The target is a RING-type domain-containing protein.

Target sequence: MTKKNLPPPPNLPPDNIKITENYCLIHKGEIKGEIYECPSCKRKYCLECALKIKDEGKKCPKCQQIIFL

Starting binder: SEEELLKILEGAAKIAAKELINMSDEEVKKGAKEIAKEIQKSFAKENGPIAKDFQETTTKNFALNVLLLKKKLLANS

Backbone model:
Amino acid sequence: MTKKNLPPPPNLPPDNIKITENYCLIHKGEIKGEIYECPSCKRKYCLECALKIKDEGKKCPKCQQIIFL
Amino acid sequence: SEEELLKILEGAAKIAAKELINMSDEEVKKGAKEIAKEIQKSFAKENGPIAKDFQETTTKNFALNVLLLKKKLLANS
């Protein structure tokens, strides 16, 4: 799969906050262990998953805010 | 902007971890939360009020960041 475009803009309102409450978009499963919460969009992730993508230079998958850990 | 504040806090967490390295995890959490609140207060004076939800989450994440950095520093000693 080829990617040429930047990630989608993070400015969309979060219509489905309830759906993201216990689901980690990084490993695509139920959140386990310590939780990291994005301060901008309030999306929750596994702490370990958030640290992993931060080390990869990635940002919050939902809103593209820097991962503040 | 929120990103600017988070970058300031990232830098401050590195300094705080070194300053608080000899304290217990509980004392570090408490001290880090106070540091984050003061930085956000100063930022709000210059840039306008910060949303309460953002402040609360950021304060918790700052304390967690300082603790994680402290653990890294100790592991390298």

Every structure and outcome here reflects how a prediction model sees the interface, and none is a lab measurement.

The first mutant, E2N/T57W, is predicted to bind far more weakly than the start. In the starting binder, E2 on helix 1 hydrogen-bonds to target S40, and T57 on helix 3 rests against target E37 and P39. The mutant cannot be placed reliably. Tryptophan may be too large for that spot, but the two changes can't be separated.

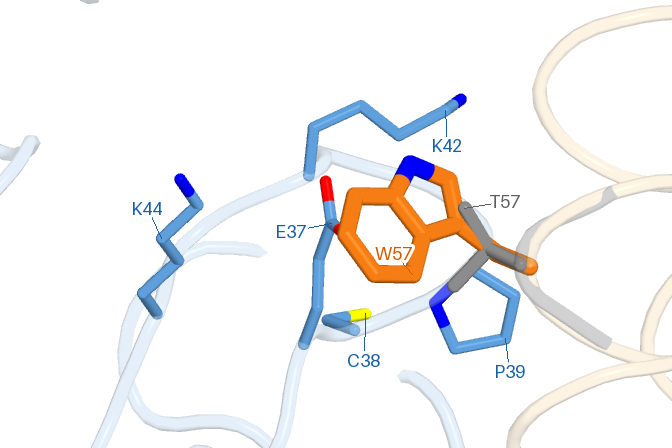
T57W near target E37, P39 and K42, with the old side chain gray, the new one orange and target residues blue. In every panel, a dashed line is a polar contact in that particular model; only those that persist from model to model count as bonds in the text.

With F54H/T57Y/F62V, predicted affinity decreases sharply, and no dependable binding mode emerges. Binder F54 normally covers target P39 and S40, while F62 meets target F68. Reducing that hydrophobic surface while enlarging residue 57 could spoil the fit. The start remains the working design.

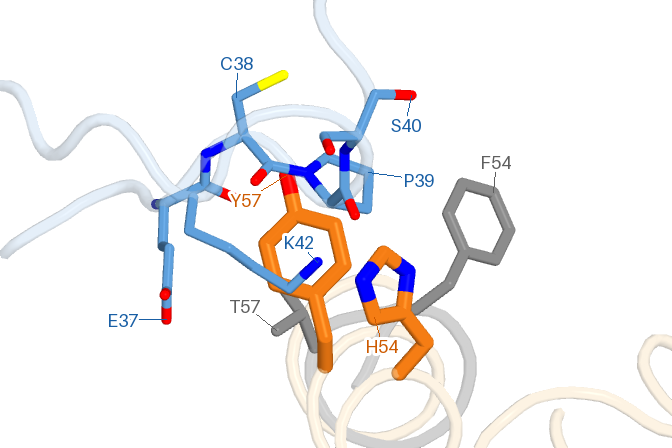
F54H and T57Y beside target E37, P39 and S40.

E10S/L64A greatly increases predicted affinity and becomes the working design. On helix 1, E10 formed a salt bridge with target K54 and touched target F68; the shorter serine hydrogen-bonds to both K54 and the backbone of target L69. On helix 3, residue 64 trades target L47 for E34.

The binder also shifts: its E2 and F54 reach target F68, E2 releases target S40, and its L6 leaves target P39 and Q65 and gains L69. Smaller side chains may allow a better seating, though neither change can take the credit alone.

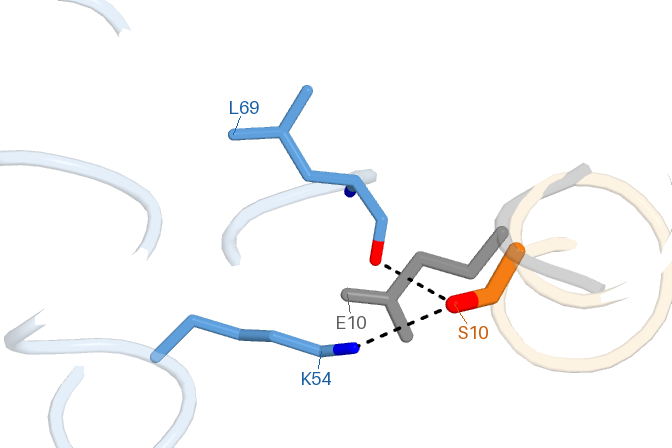
E10S with target K54 and L69.

Predicted binding is weaker for L6D/F54V/A64V. Binder L6 lay against target K54, F68 and L69, and aspartate gains a salt bridge to K54 but gives up L69. V54 keeps target P39 and loses F68, while V64 adds target L47. The new contacts may not repay the loss of the aromatic ring and the placement of a charge beside a hydrophobic patch.

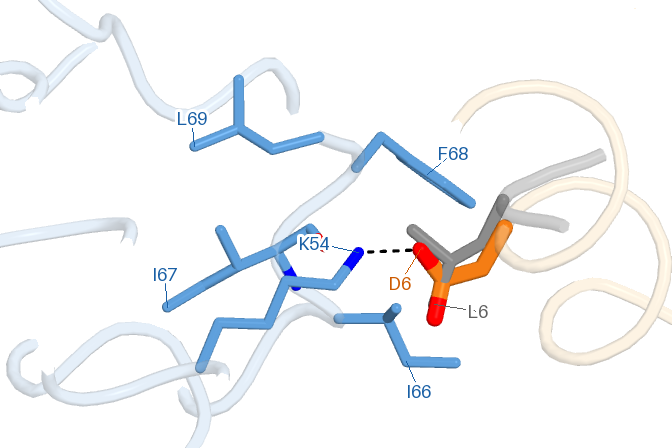
L6D among target K54, I66, F68 and L69.

T57M/L67R is predicted to be very harmful. In the working design, T57 hydrogen-bonds to target K42 as well as touching E37 and P39, whereas binder L67, further along helix 3, only grazes target E34. Methionine lacks threonine's hydroxyl, but with no reliable structure for the mutant, that explanation is tentative.

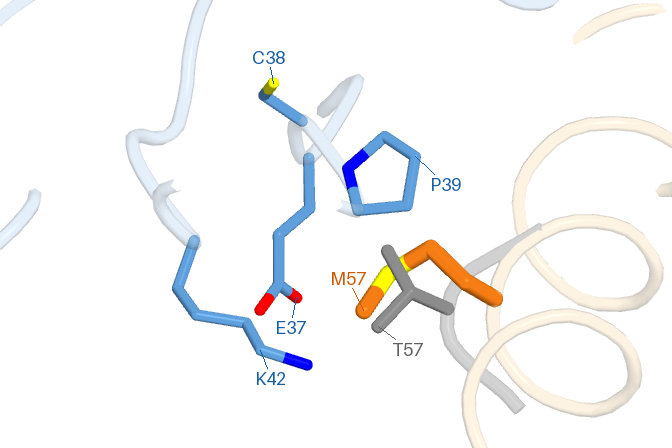
T57M next to target E37, P39 and K42.

For N61L/L67Y, predicted affinity decreases steeply, and the binder's placement becomes uncertain. N61 on helix 3 lies against target Y36 and hydrogen-bonds to the backbone of target E37. Leucine is similar in size but cannot make that side-chain bond, a plausible cost, although the tyrosine at 67 may contribute.

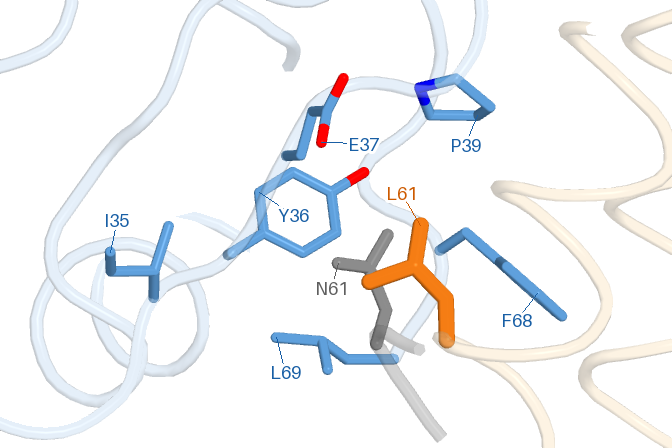
N61L by target I35, Y36 and E37.

T57Y/N65Y/L67Q gives much weaker predicted binding, with no trustworthy complex to inspect. Large rings replace two compact polar residues on helix 3: T57 over target E37 and P39, and N65 against target L69. Crowding is a reasonable guess.

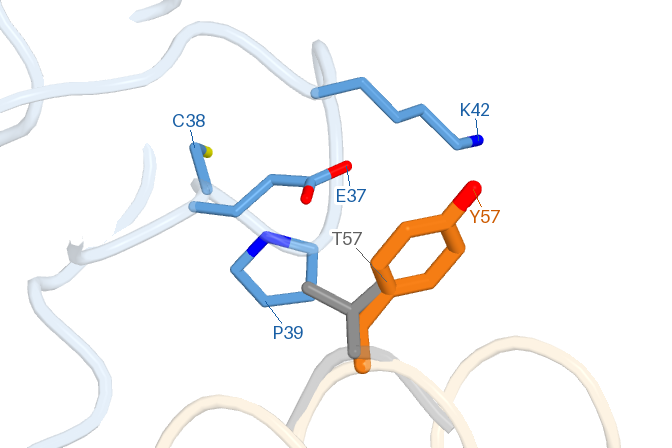
T57Y facing target E37, C38, P39 and K42.

The combination E2L/T57W/A64N is also predicted to be very harmful. It alters the binder's contacts with target F68, the E37/P39 patch and E34, respectively, and the model finds no convincing arrangement. A bulky residue 57 is the recurring suspect, though it has not been changed alone.

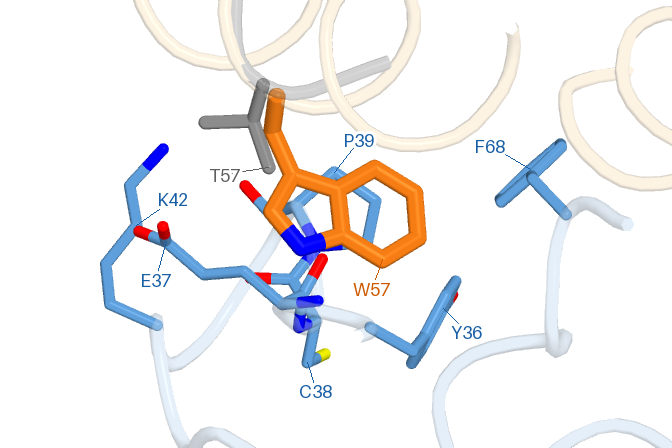
T57W alongside target Y36, E37, P39 and K42.

L6M/A64I/N65L brings a large decrease in predicted affinity. Binder M6 lies on target P39, Q65, I66 and F68, I64 moves from target E34 to L47, and L65 still meets target L69. The binder shifts, losing the contacts of its E2 and F54 with target F68 and the bond from T57 to target K42. This resembles the starting interface, so the changes may undo the improved seating.

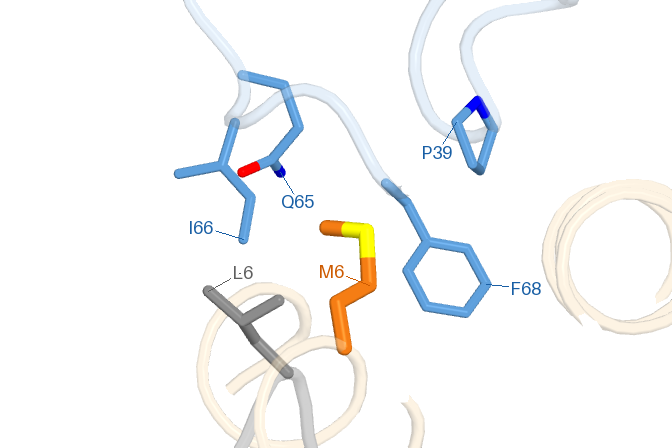
L6M with target P39, Q65, I66 and F68.

With S42T/N65E/L68Y, predicted binding is far weaker. Binder residue 42, on helix 2, has no stable target contact either way. E65 adds a salt bridge to target K54 and a hydrogen bond to the L69 backbone, while residue 68 on helix 3 exchanges target L47 and E48 for L51. However, the binder shifts and its E2 and F54 again leave target F68, which may outweigh the new polar bonds.

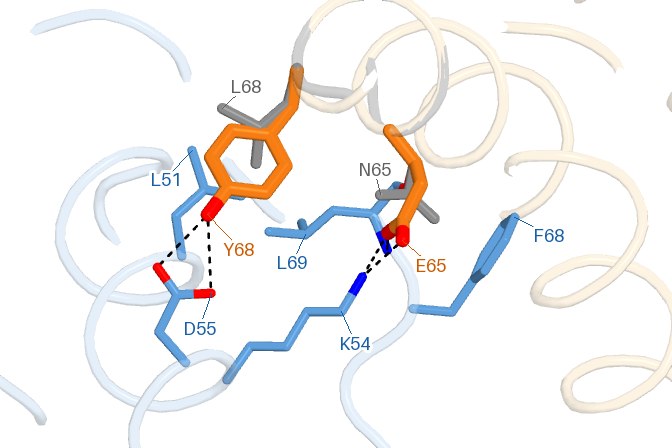
N65E and L68Y near target L51, K54 and L69.

L6K/S10N/A16L is predicted to be harmful. Binder K6 touches target K54 and I66 but loses leucine's contacts with F68 and L69. N10 touches target L69 without either of serine's hydrogen bonds. Residue 16 on helix 1 makes no lasting contact, so the losses at 6 and 10 are the likelier cause.

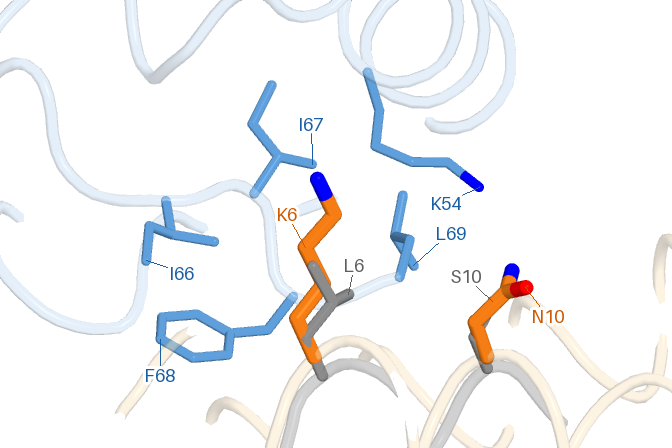
L6K and S10N beside target K54, I66, F68 and L69.

Predicted affinity decreases greatly with T57F/L67N, which has no well-defined bound position. Since binder L67 hardly reaches target E34, suspicion falls mainly on phenylalanine, which adds bulk over target P39 and cannot hydrogen-bond to target K42.

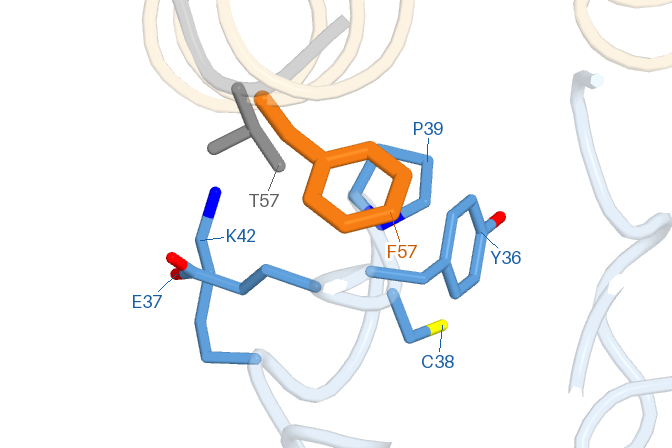
T57F near target Y36, E37, P39 and K42.

F54W/A64G/L67I makes predicted binding weaker. W54 retains target P39 and F68, G64 only skims target E34 and L47, and I67 now rests on E34. Binder K29 even gains a salt bridge to that glutamate. The contacts don't explain the decline well, though glycine may destabilize helix 3.

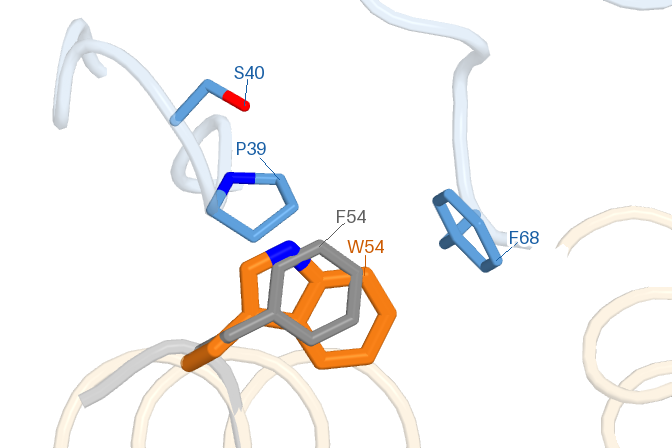
F54W with target P39, S40 and F68.

For S10W/T57Y/A64W, predicted binding is much weaker. Three small binder residues, facing target K54/L69, E37/P39 and E34, all become large aromatics. No reliable complex results, perhaps because the rings hold both helices away from the target.

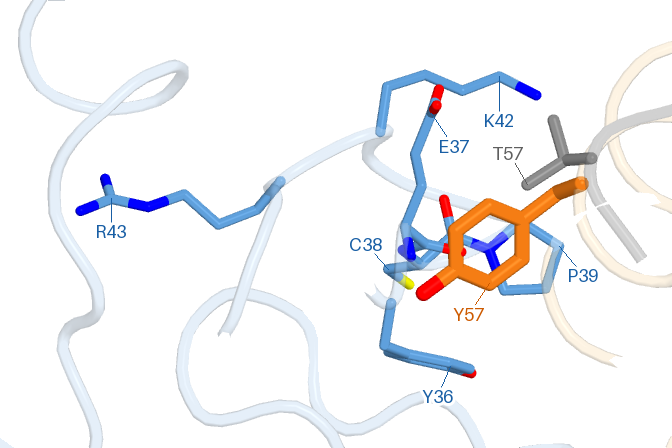
T57Y among target E37, P39, K42 and R43.

E2M/K60R/L68Y is predicted to be helpful, and all three changes enter the working design. M2 keeps the contact with target F68, now through a nonpolar side chain. On helix 3, K60 had no consistent partner, but R60 forms a salt bridge with target E37. Y68 holds target L47 and E48 and extends to L51. Binder L67 also takes over from A64 against target E34.

L68Y appeared earlier in a mutant that fared badly, so its companions or the binder's position probably decide whether it is useful.

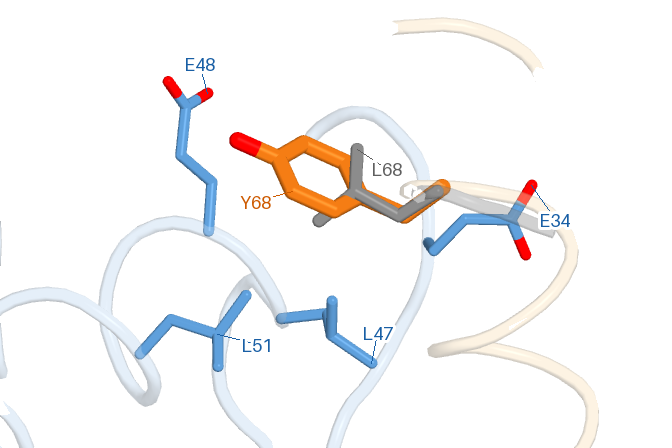
L68Y against target L47, E48 and L51.

With L6F/F54V/T57K, predicted affinity decreases markedly, and the model cannot settle on a placement. Binder L6 and F54 both touched target F68, so enlarging one and shrinking the other may disrupt that packing. Lysine at 57 would also bring a positive charge near target K42.

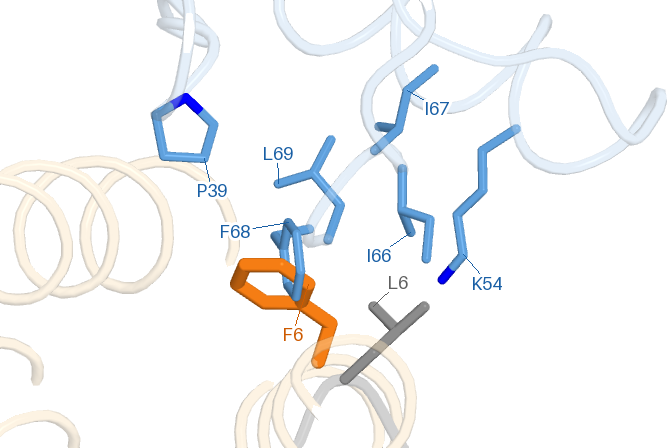
L6F beside target K54, I66, F68 and L69.

L6A/E34D/Q40M gives stronger predicted binding and is carried forward. A6 keeps target F68 while letting go of K54 and L69, and binder L9 now reaches F68 too. Binder residues 34 and 40, on helix 2, have no persistent target contact before or after. Alanine may let helix 1 settle more closely, but indirect effects from helix 2 can't be excluded.

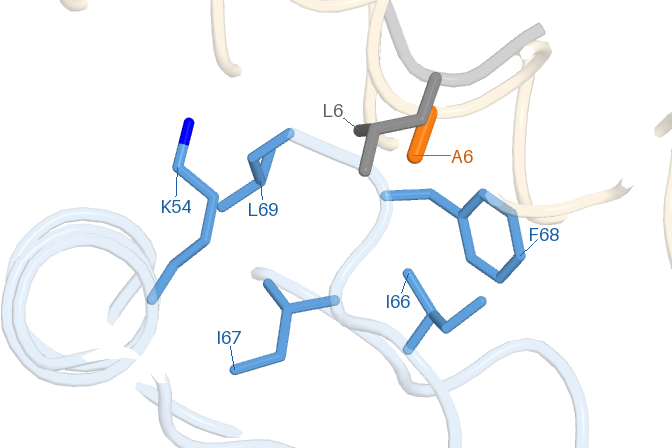
L6A near target K54, F68 and L69.

N61H/A64E is predicted to be strongly harmful. H61 preserves asparagine's contact with target Y36 and its bond to the E37 backbone. Where A64 only brushed the surface, E64 presses a negative charge against target E34. Binder T57 loses target E37 and P39, and L67 loses target E34. Charge repulsion, the larger histidine or both may be loosening helix 3 from the target.

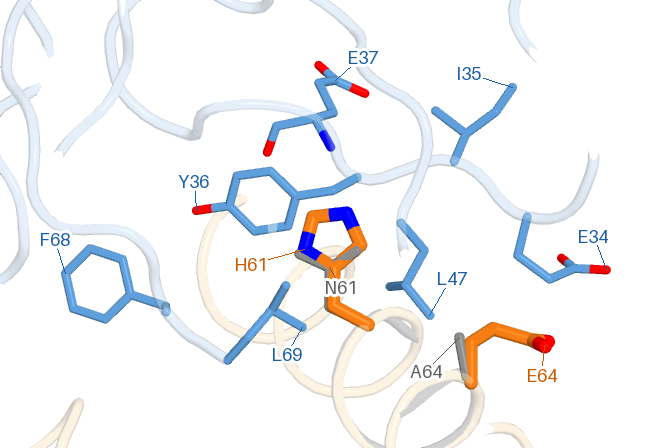
N61H and A64E with target E34, Y36 and E37.

Predicted binding is far weaker with A6I/T57R. I6 adds target I66 to its F68 contact, but binder E3 loses I66, L9 loses F68, and S10 loses its bond to the target L69 backbone. R57 keeps target E37 and P39 and bonds to the P39 backbone, yet sits close to positively charged target K42. Repulsion there and crowding at 6 are both plausible.

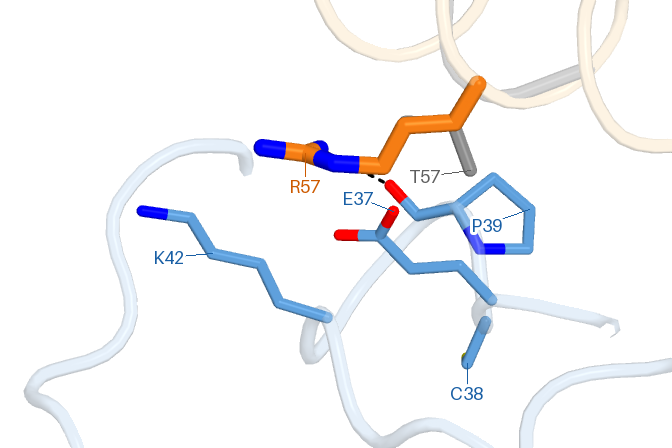
T57R next to target E37, P39 and K42.

The best design overall carries E2M/L6A/E10S/E34D/Q40M/K60R/L64A/L68Y. Its predicted binding is far stronger than the start's, and its interface is modelled with confidence.

Final binder: SMEELAKILSGAAKIAAKELINMSDEEVKKGAKDIAKEIMKSFAKENGPIAKDFQETTTRNFAANVLYLKKKLLANS

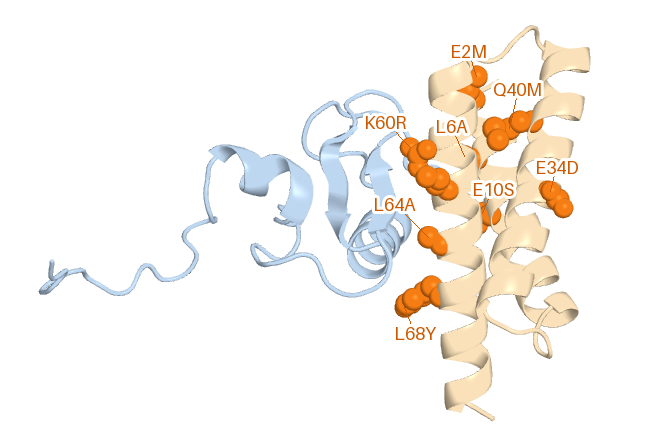
The whole final complex, with the target pale blue, the binder pale orange and side chains that differ from the start as orange spheres.

Against this target, the predictions favor a nonpolar cluster around target F68, supplied by binder M2, A6, L9 and F54, with F54 also covering target P39. Alanine at 6 does best in the combinations tried. They also favor compact polar residues that can reach the target's backbone: S10 for target L69, along with the K54 side chain, and N61 for target E37.

Along helix 3, the favored arrangement keeps threonine at 57 over target E37 and P39, alanine at 64, and asparagine at 65 against target L69. Binder D53 and R60 complement the charges of target K42 and E37, L67 rests on target E34, and Y68 spans target L47, E48 and L51.

The predictions disfavor larger residues at 57, where every replacement came with a large loss. They also argue against giving up the hydrogen bonds at 10 and 61, placing bulk or glycine at 64, and putting like charges near target E34 or K42. Because all changes came in groups, these preferences are inferences, but added contacts repeatedly fail to raise predicted affinity when the packing around target F68 and P39 is disturbed.